# Nanobody recognition of a DUF1905 protein

The target was a DUF1905 domain-containing protein from Actinomycetes, possibly one domain of a longer chain.

Target sequence: MRFTFTNELWRWAARRELWTFVTLSPEADDQIVAMVGDMTNGWGSIRVDARVGQTSFRTSIFPAGDQGAYVLPVKRAVRDAEGLELGVRVTAEIVLVDF

Starting nanobody: EVQLVESGGGLVQPGGSLRLSCAASGFDSDDYFMSWVRQAPGKGLEWIGTIFRERVIRYNPSLKSLVTISRDNSKNTLYLQMNSLRAEDTATYYCAAISLAGIIGGSNNYDYWGQGTTVTVSS

Backbone model:
């Protein structure tokens, strides 16, 4: 189950630790919600394998965007490898690990 | 030492209301997702809702109209307000915490759990 989306790289405001994210597109968010609906027993975090540019990584998506949209964390190592700065548009591909 | 301690449980009549508390100590809860989870006798865990900082991230859709989660960061305390209680809401209620760092690292397991507080809804 593979999903692709593009959105801006953003970070949590007023945060000592720099955590940055890309919010899933409405289309990808709707597809994932429809797929995992009643099958989630927890608060909604989902383990994923992700790829941005040439860099692959494991993380979890979770509902922290506007209106509860899923967000993908993009760690500093990934940002450095791909030359990403805040506010740029990032295309990501994710595969749900546990579904 | 990290501790989560729930309180406020007890016996309540059907249709009644109850507010549960979860006191957190030993960590900066501002870096943790905090959840309420319950377990009815003989059943599995049922997630109620999750809050991060001052924002409720998500409620269980089946319970959304009956519960409100809130937080007092000055007291490092999480609350669960329950209304219109029914016998099926009889359960042990837990608070649980998972760090933002753990989620980013791909963990789906809560780092800390409280011991629970029991709510019995009976006439």
């Amino acid at each position: 189950m593979r999903f692709t989306f593009t959105n801006e790289l953003w970070r949590w405001a007023a945060r000592r630790e720099l955590w940055t994210f890309v919010t899933l597109s409405p289309e990808a968010d709707d597809q994932i919600v429809a797929m995992v609906g009643d099958m989630t027993n927890g608060w909604g975090s989902i383990r994923v394998d992700a790829r941005v540019g040439q860099t692959s990584f494991r993380t979890s998506i979770f509902p922290a965007g506007d209106q509860g949209a899923y967000v993908l964390p993009v760690k500093r190592a990934v940002r450095d490898a791909e030359g990403l700065e805040l506010g740029v548009r990032v295309t990501a591909e994710i595969v749900l690990v546990d579904f | 030492e990290v501790q989560l301690v729930e309180s406020g449980g007890g016996l309540v009549q059907p249709g009644g209301s109850l507010r549960l508390s979860c006191a957190a100590s030993g960590f900066d809860s501002d870096d943790y997702f905090m959840s309420w989870v319950r377990q009815a006798p003989g059943k599995g865990l049922e997630w109620i809702g999750t809050i991060f900082r001052e924002r409720v991230i998500r409620y269980n859709p089946s319970l959304k109209s009956l519960v409100t989660i809130s937080r007092d960061n000055s007291k490092n305390t999480l609350y669960l307000q329950m209304n219109s209680l029914r016998a099926e809401d009889t359960a042990t209620y837990y608070c649980a915490a998972i760090s933002l760092a753990g989620i980013i690292g791909g963990s789906n397991n809560y780092d800390y759990w409280g011991q629970g507080t029991t709510v019995t809804v009976s006439s």

The site combined strand residues, including target R47, S60 and F62, with loops bearing target W12, W19 and W43. Numbering is sequential along each chain rather than by an antibody scheme, and residues not identified as the target's belong to the nanobody, whose binding loops are CDR1 to CDR3.

All structures and binding outcomes here were predicted computationally, not measured. Each step altered the incumbent, the best design up to that point.

## 1. R53Q, V56Q, G105D and N108R

Predicted affinity rose with R53Q and V56Q in CDR2 and G105D and N108R in CDR3, making this variant the incumbent. Q53 removed a positive charge beside target R15 and packed against target W12, while both new glutamines hydrogen-bonded to the backbone of target G65. D105 formed a salt bridge with target K75. R108 exchanged a hydrogen bond to target S45 for bonds to the target backbone at N41, V97 and D98, despite lying near the like-charged target R47. Better polar pairing probably helped, but the pose shifted and no substitution was isolated.

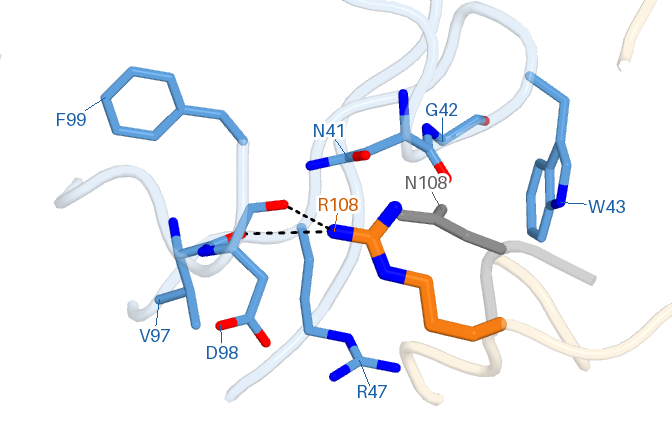
N108R, with the old side chain gray, the new one orange, and target residues including N41, R47 and D98 blue. The close-ups each come from a single predicted structure, whose polar contacts are dashed; the discussion ignores those that don't recur across predictions.

## 2. S29I, D30S and I104A

S29I and D30S in CDR1, with I104A in CDR3, were expected to enhance affinity and were kept. Positions 29 and 30 had little or no contact. Alanine lost isoleucine's packing on target K75 but preserved contacts with target W19, P73 and T59, and the D31 backbone gained a hydrogen bond to target R15. These small differences did not clearly explain the gain.

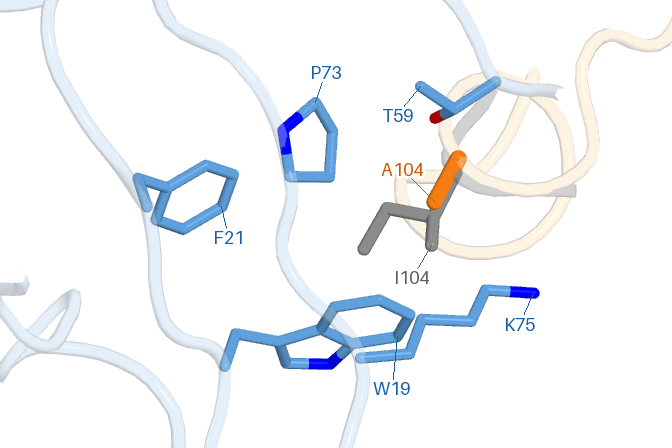
I104A beside target W19, T59, P73 and K75.

## 3. T50V, F52K and R58Y

With T50V, F52K and R58Y in CDR2, predicted affinity fell sharply, and the incumbent stood. Valine lacked the hydroxyl to bond to the backbone of target W43. Lysine gave up the phenyl ring's packing against target G44, S45, F62 and P63, a largely nonpolar patch probably ill suited to a charge. Y58 lost the hydrogen bond to target G68, and the pose moved.

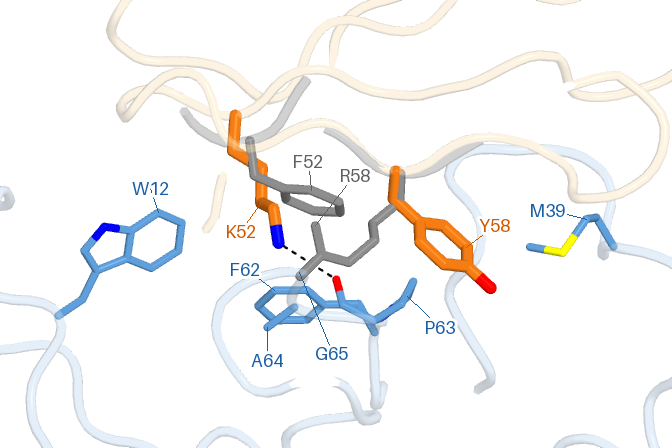
F52K and R58Y near target W12, F62 and P63, with the old binder overlaid on the new pose.

## 4. F52W, Q56V and N109E

F52W and Q56V in CDR2, with N109E in CDR3, were expected to reduce affinity and were discarded. In an altered pose, W52 lay against target W12 instead of the phenylalanine's patch, suggesting that aromaticity alone was insufficient. V56 lost glutamine's contacts with target A64, G65 and G68. Position 109 remained peripheral.

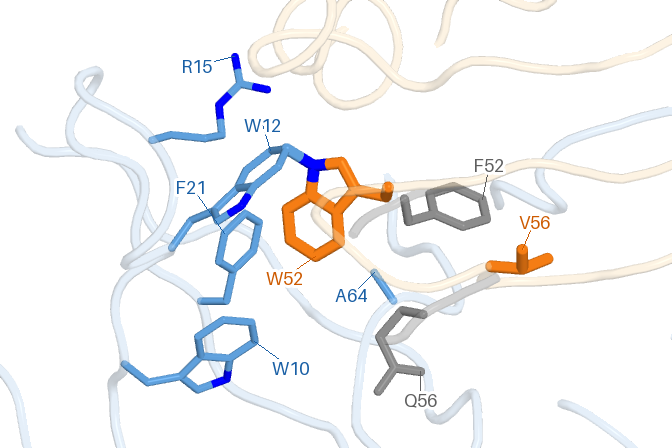
F52W and Q56V near target W12 and A64, with the old binder overlaid on the new pose.

## 5. N109K and Y110V

The CDR3 pair N109K and Y110V raised predicted affinity and entered the incumbent. Valine, like tyrosine, packed against target W43, but S35 and V37 now touched that tryptophan too. The smaller side chain may have let the indole settle more deeply against the nanobody. K109 made no lasting contact, and the D105 salt bridge was lost.

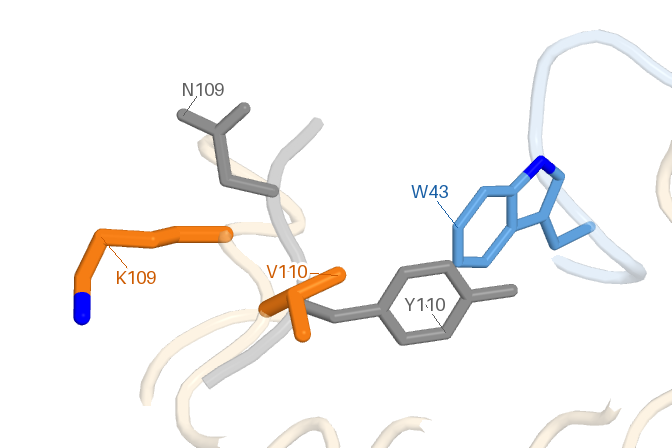
Y110V and N109K with target W43.

## 6. S30D and R55E

Predicted affinity fell after S30D in CDR1 and R55E in CDR2, so neither was retained. D30 only grazed target R15. R55 had formed a salt bridge with target D66, which glutamate could not replace, making the charge reversal the likelier cause.

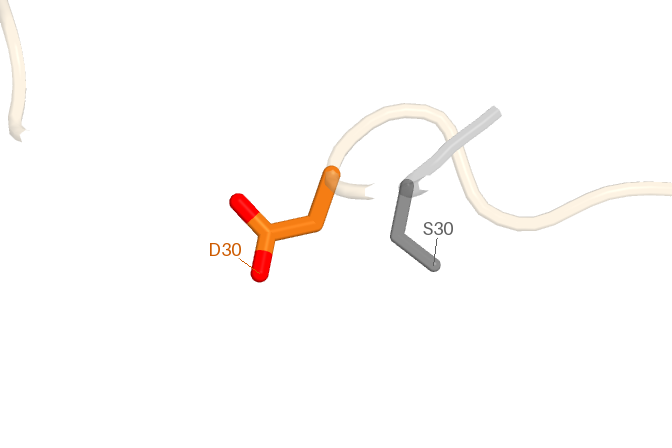
S30D, with no target residue close enough to be drawn.

## 7. F52I, R55Q and D105K

F52I and R55Q in CDR2, with D105K in CDR3, were expected to reduce affinity greatly and were rejected. The variant could not be placed reliably, so its contacts were unknown. Plausibly, it suffered from losing the F52 ring and the R55 salt bridge while bringing lysine near target K75.

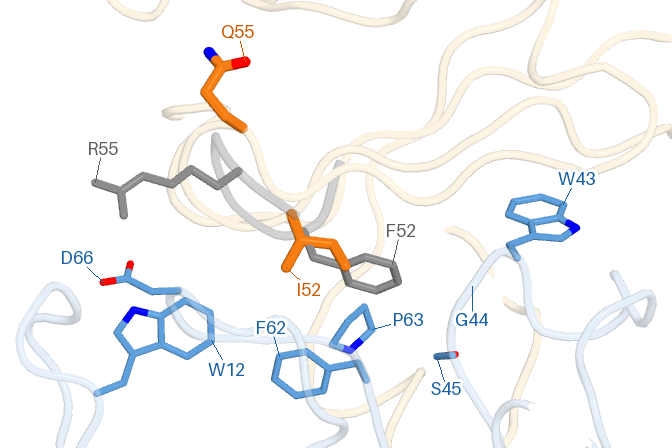
F52I and R55Q, overlaid on the earlier pose, near target F62, P63 and D66.

## 8. R55N, L100V, A101M and G106Q

Combining R55N in CDR2 with L100V, A101M and G106Q in CDR3 lowered predicted affinity, leaving the incumbent unchanged. N55 lost the bridge to target D66, and the shorter V100 no longer reached target R15 or F62. M101 stayed on target W19. New packing by Q106 against target R47, R58 and T59 apparently did not compensate.

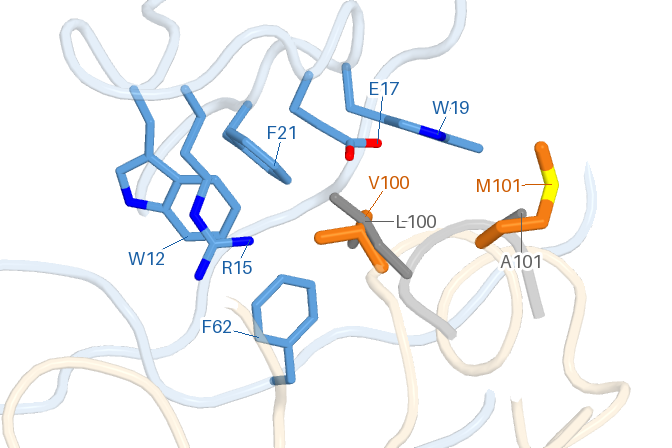
L100V and A101M among target W12, W19, F21 and F62.

## 9. Q53E, R55G, G102T and V110Y

Q53E and R55G in CDR2, with G102T and V110Y in CDR3, brought a steep fall in predicted affinity and were dropped. E53 hydrogen-bonded to target W12 but lost target A64 and G65, while glycine removed the position 55 salt bridge. With tyrosine restored, S35 and V37 lost target W43, supporting the idea that bulk at 110 obstructed it.

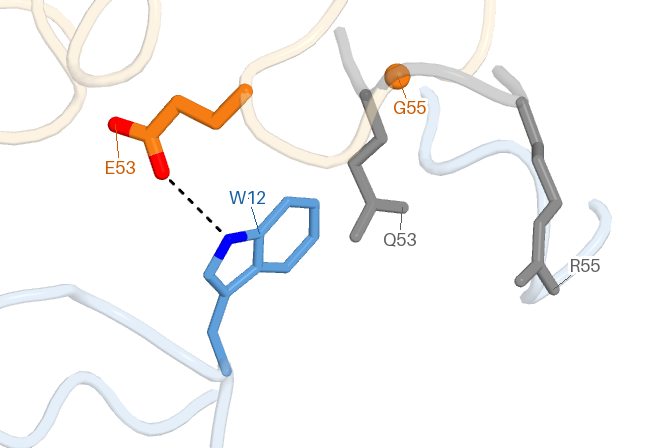
Q53E and R55G with target W12, the old binder overlaid on the new pose.

## 10. Q53V, A101M, R108N and V110I

Predicted affinity fell far below the incumbent's with Q53V in CDR2 and A101M, R108N and V110I in CDR3. Valine could not supply glutamine's hydrogen bond to target G65. I110 still met target W43, but S35 no longer did. M101 remained on target W19, and N108 bonded to target W43, S45 and S60. The contacts only partly explained so large a loss.

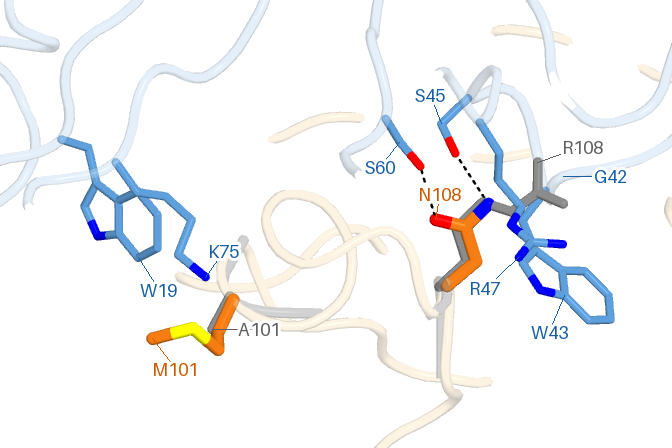
R108N and A101M near target W19, S45, R47 and S60.

## 11. R55K and R108P

R55K in CDR2 and R108P in CDR3 were expected to reduce affinity substantially, and neither was kept. Lysine preserved the charge but not the bridge to target D66, so arginine's reach or geometry may have mattered. Proline packed against target W43, S60 and F62 but lost the hydrogen bond to target S45, and the pose changed.

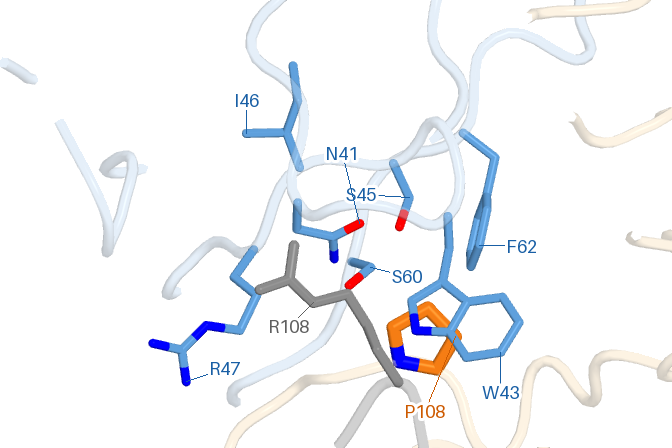
R108P among target W43, S45, S60 and F62.

## 12. F52L, R58W, G106Y and R108S

A large fall in predicted affinity followed F52L and R58W in CDR2 with G106Y and R108S in CDR3, and the incumbent remained. As the pose shifted, L52 left the phenylalanine's patch for target W12, and the short S108 scarcely reached the target. W58 and Y106 both made extensive contacts, so added aromatic surface was apparently not enough.

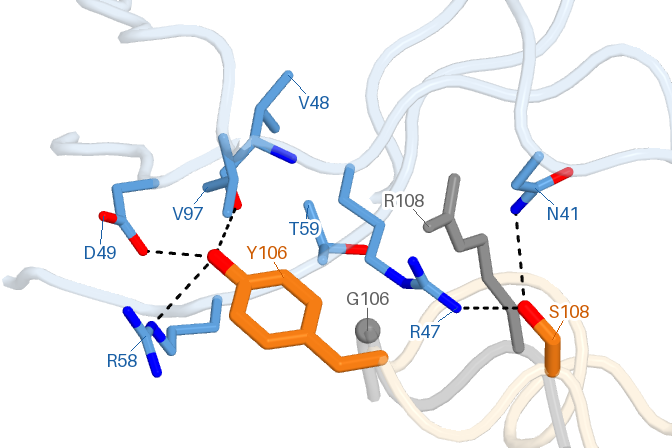
G106Y and R108S near target R47, R58, T59 and V97.

## 13. D28T, G102T and S107E

Predicted affinity rose with D28T in CDR1 and G102T and S107E in CDR3, and all were carried forward. None of the new residues held a persistent contact, and position 107 lost its backbone bond to target R47. D105, however, regained its salt bridge with target K75. An indirect effect on loop shape was possible, though the contacts did not establish it.

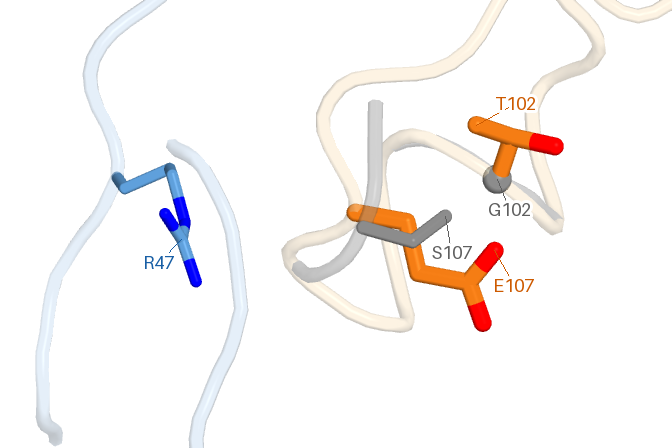
S107E and G102T with target R47.

## 14. F33W, S35V and T50R

F33W and S35V in CDR1, with T50R in CDR2, were expected to reduce affinity severely and were set aside. W33 kept target F62 but lost target W12, and R50 forfeited threonine's hydrogen bond to target W43. In the shifted pose, positions 35, 37 and 47 all lost that tryptophan, suggesting that the larger side chains had crowded its pocket.

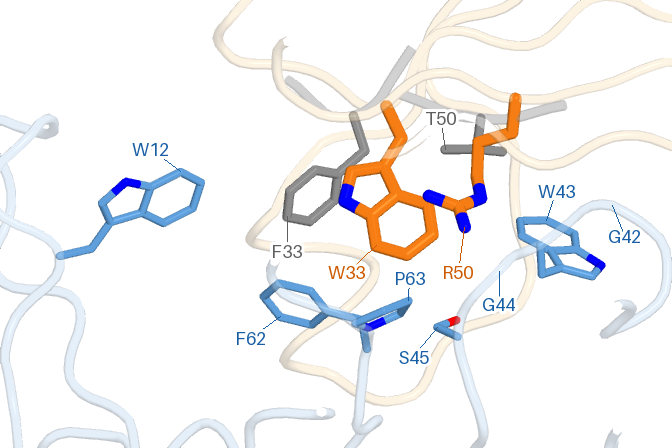
F33W and T50R near target W12, W43, G44 and F62.

## 15. S30R, F33H, I103V and A104Y

With S30R and F33H in CDR1 and I103V and A104Y in CDR3, predicted affinity fell steeply, and the incumbent held. R30 found no partner, and H33 lost target W12. V103 still touched target F62 but lacked the backbone hydrogen bonds to target S60. Either the shorter valine or the bulky Y104, which reached target T20 and F21, may have displaced this backbone pairing.

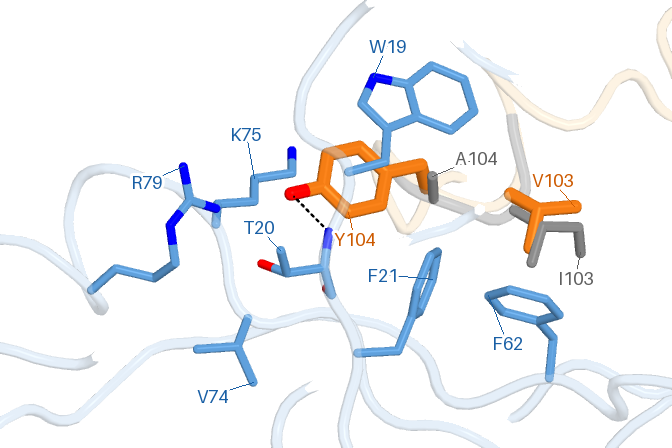
A104Y and I103V near target T20, F21 and F62, with the old binder overlaid on the new pose.

## 16. D31E, S35A and R58Y

D31E and S35A in CDR1, with R58Y in CDR2, were expected to reduce affinity greatly and were not adopted. E31 retained the backbone bond to target R15, but positions 35 and 37 lost target W43. Y58 engaged the target loop around T40 and G42 instead of target P63 and G68, perhaps disturbing how target W43 was seated.

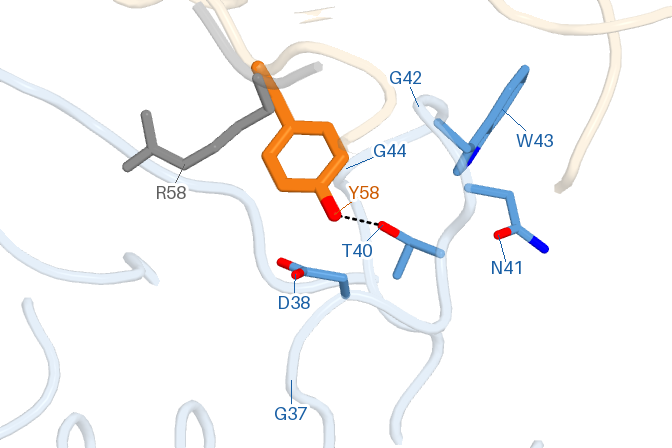
R58Y beside target T40, G42, W43 and G44.

## The final design and the target's preferences

The best design came from step 13, combining its substitutions with those of steps 1, 2 and 5. Its predicted affinity was far above the starting nanobody's, and its interface was modelled with confidence.

Final sequence: EVQLVESGGGLVQPGGSLRLSCAASGFTISDYFMSWVRQAPGKGLEWIGTIFQERQIRYNPSLKSLVTISRDNSKNTLYLQMNSLRAEDTATYYCAAISLATIADGERKVDYWGQGTTVTVSS

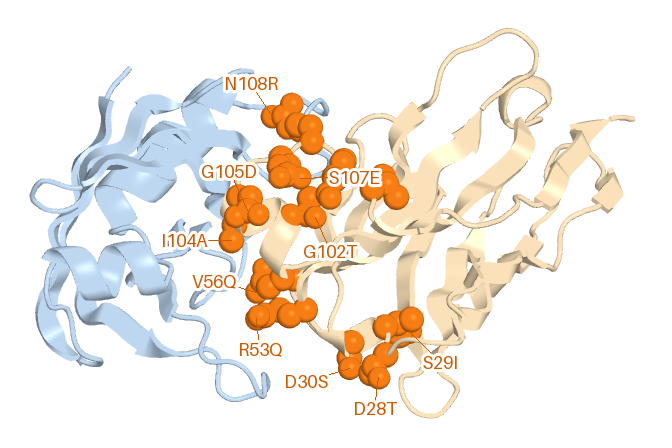
The final complex, with the target pale blue, the nanobody pale orange and side chains differing from the start as orange spheres.

Because substitutions came in groups, preferences at single positions remained inferences. The predictions favored enclosing target W43 with compact S35, T50 and V110, alongside V37, W47, I98 and W113. Around target F62, they favored phenylalanines at 33 and 52 and aliphatic L100 and I103, with a small residue at 104 and the CDR3 backbone paired to target S60.

Among polar positions, they favored glutamines at 53 and 56, aspartate at 105 facing target K75, and arginines at 55, 58 and 108, although the R55 salt bridge was not evident in the final model. The changes to avoid were replacing F52 or those arginines, crowding target W43, and adding bulk at the expense of backbone hydrogen bonds.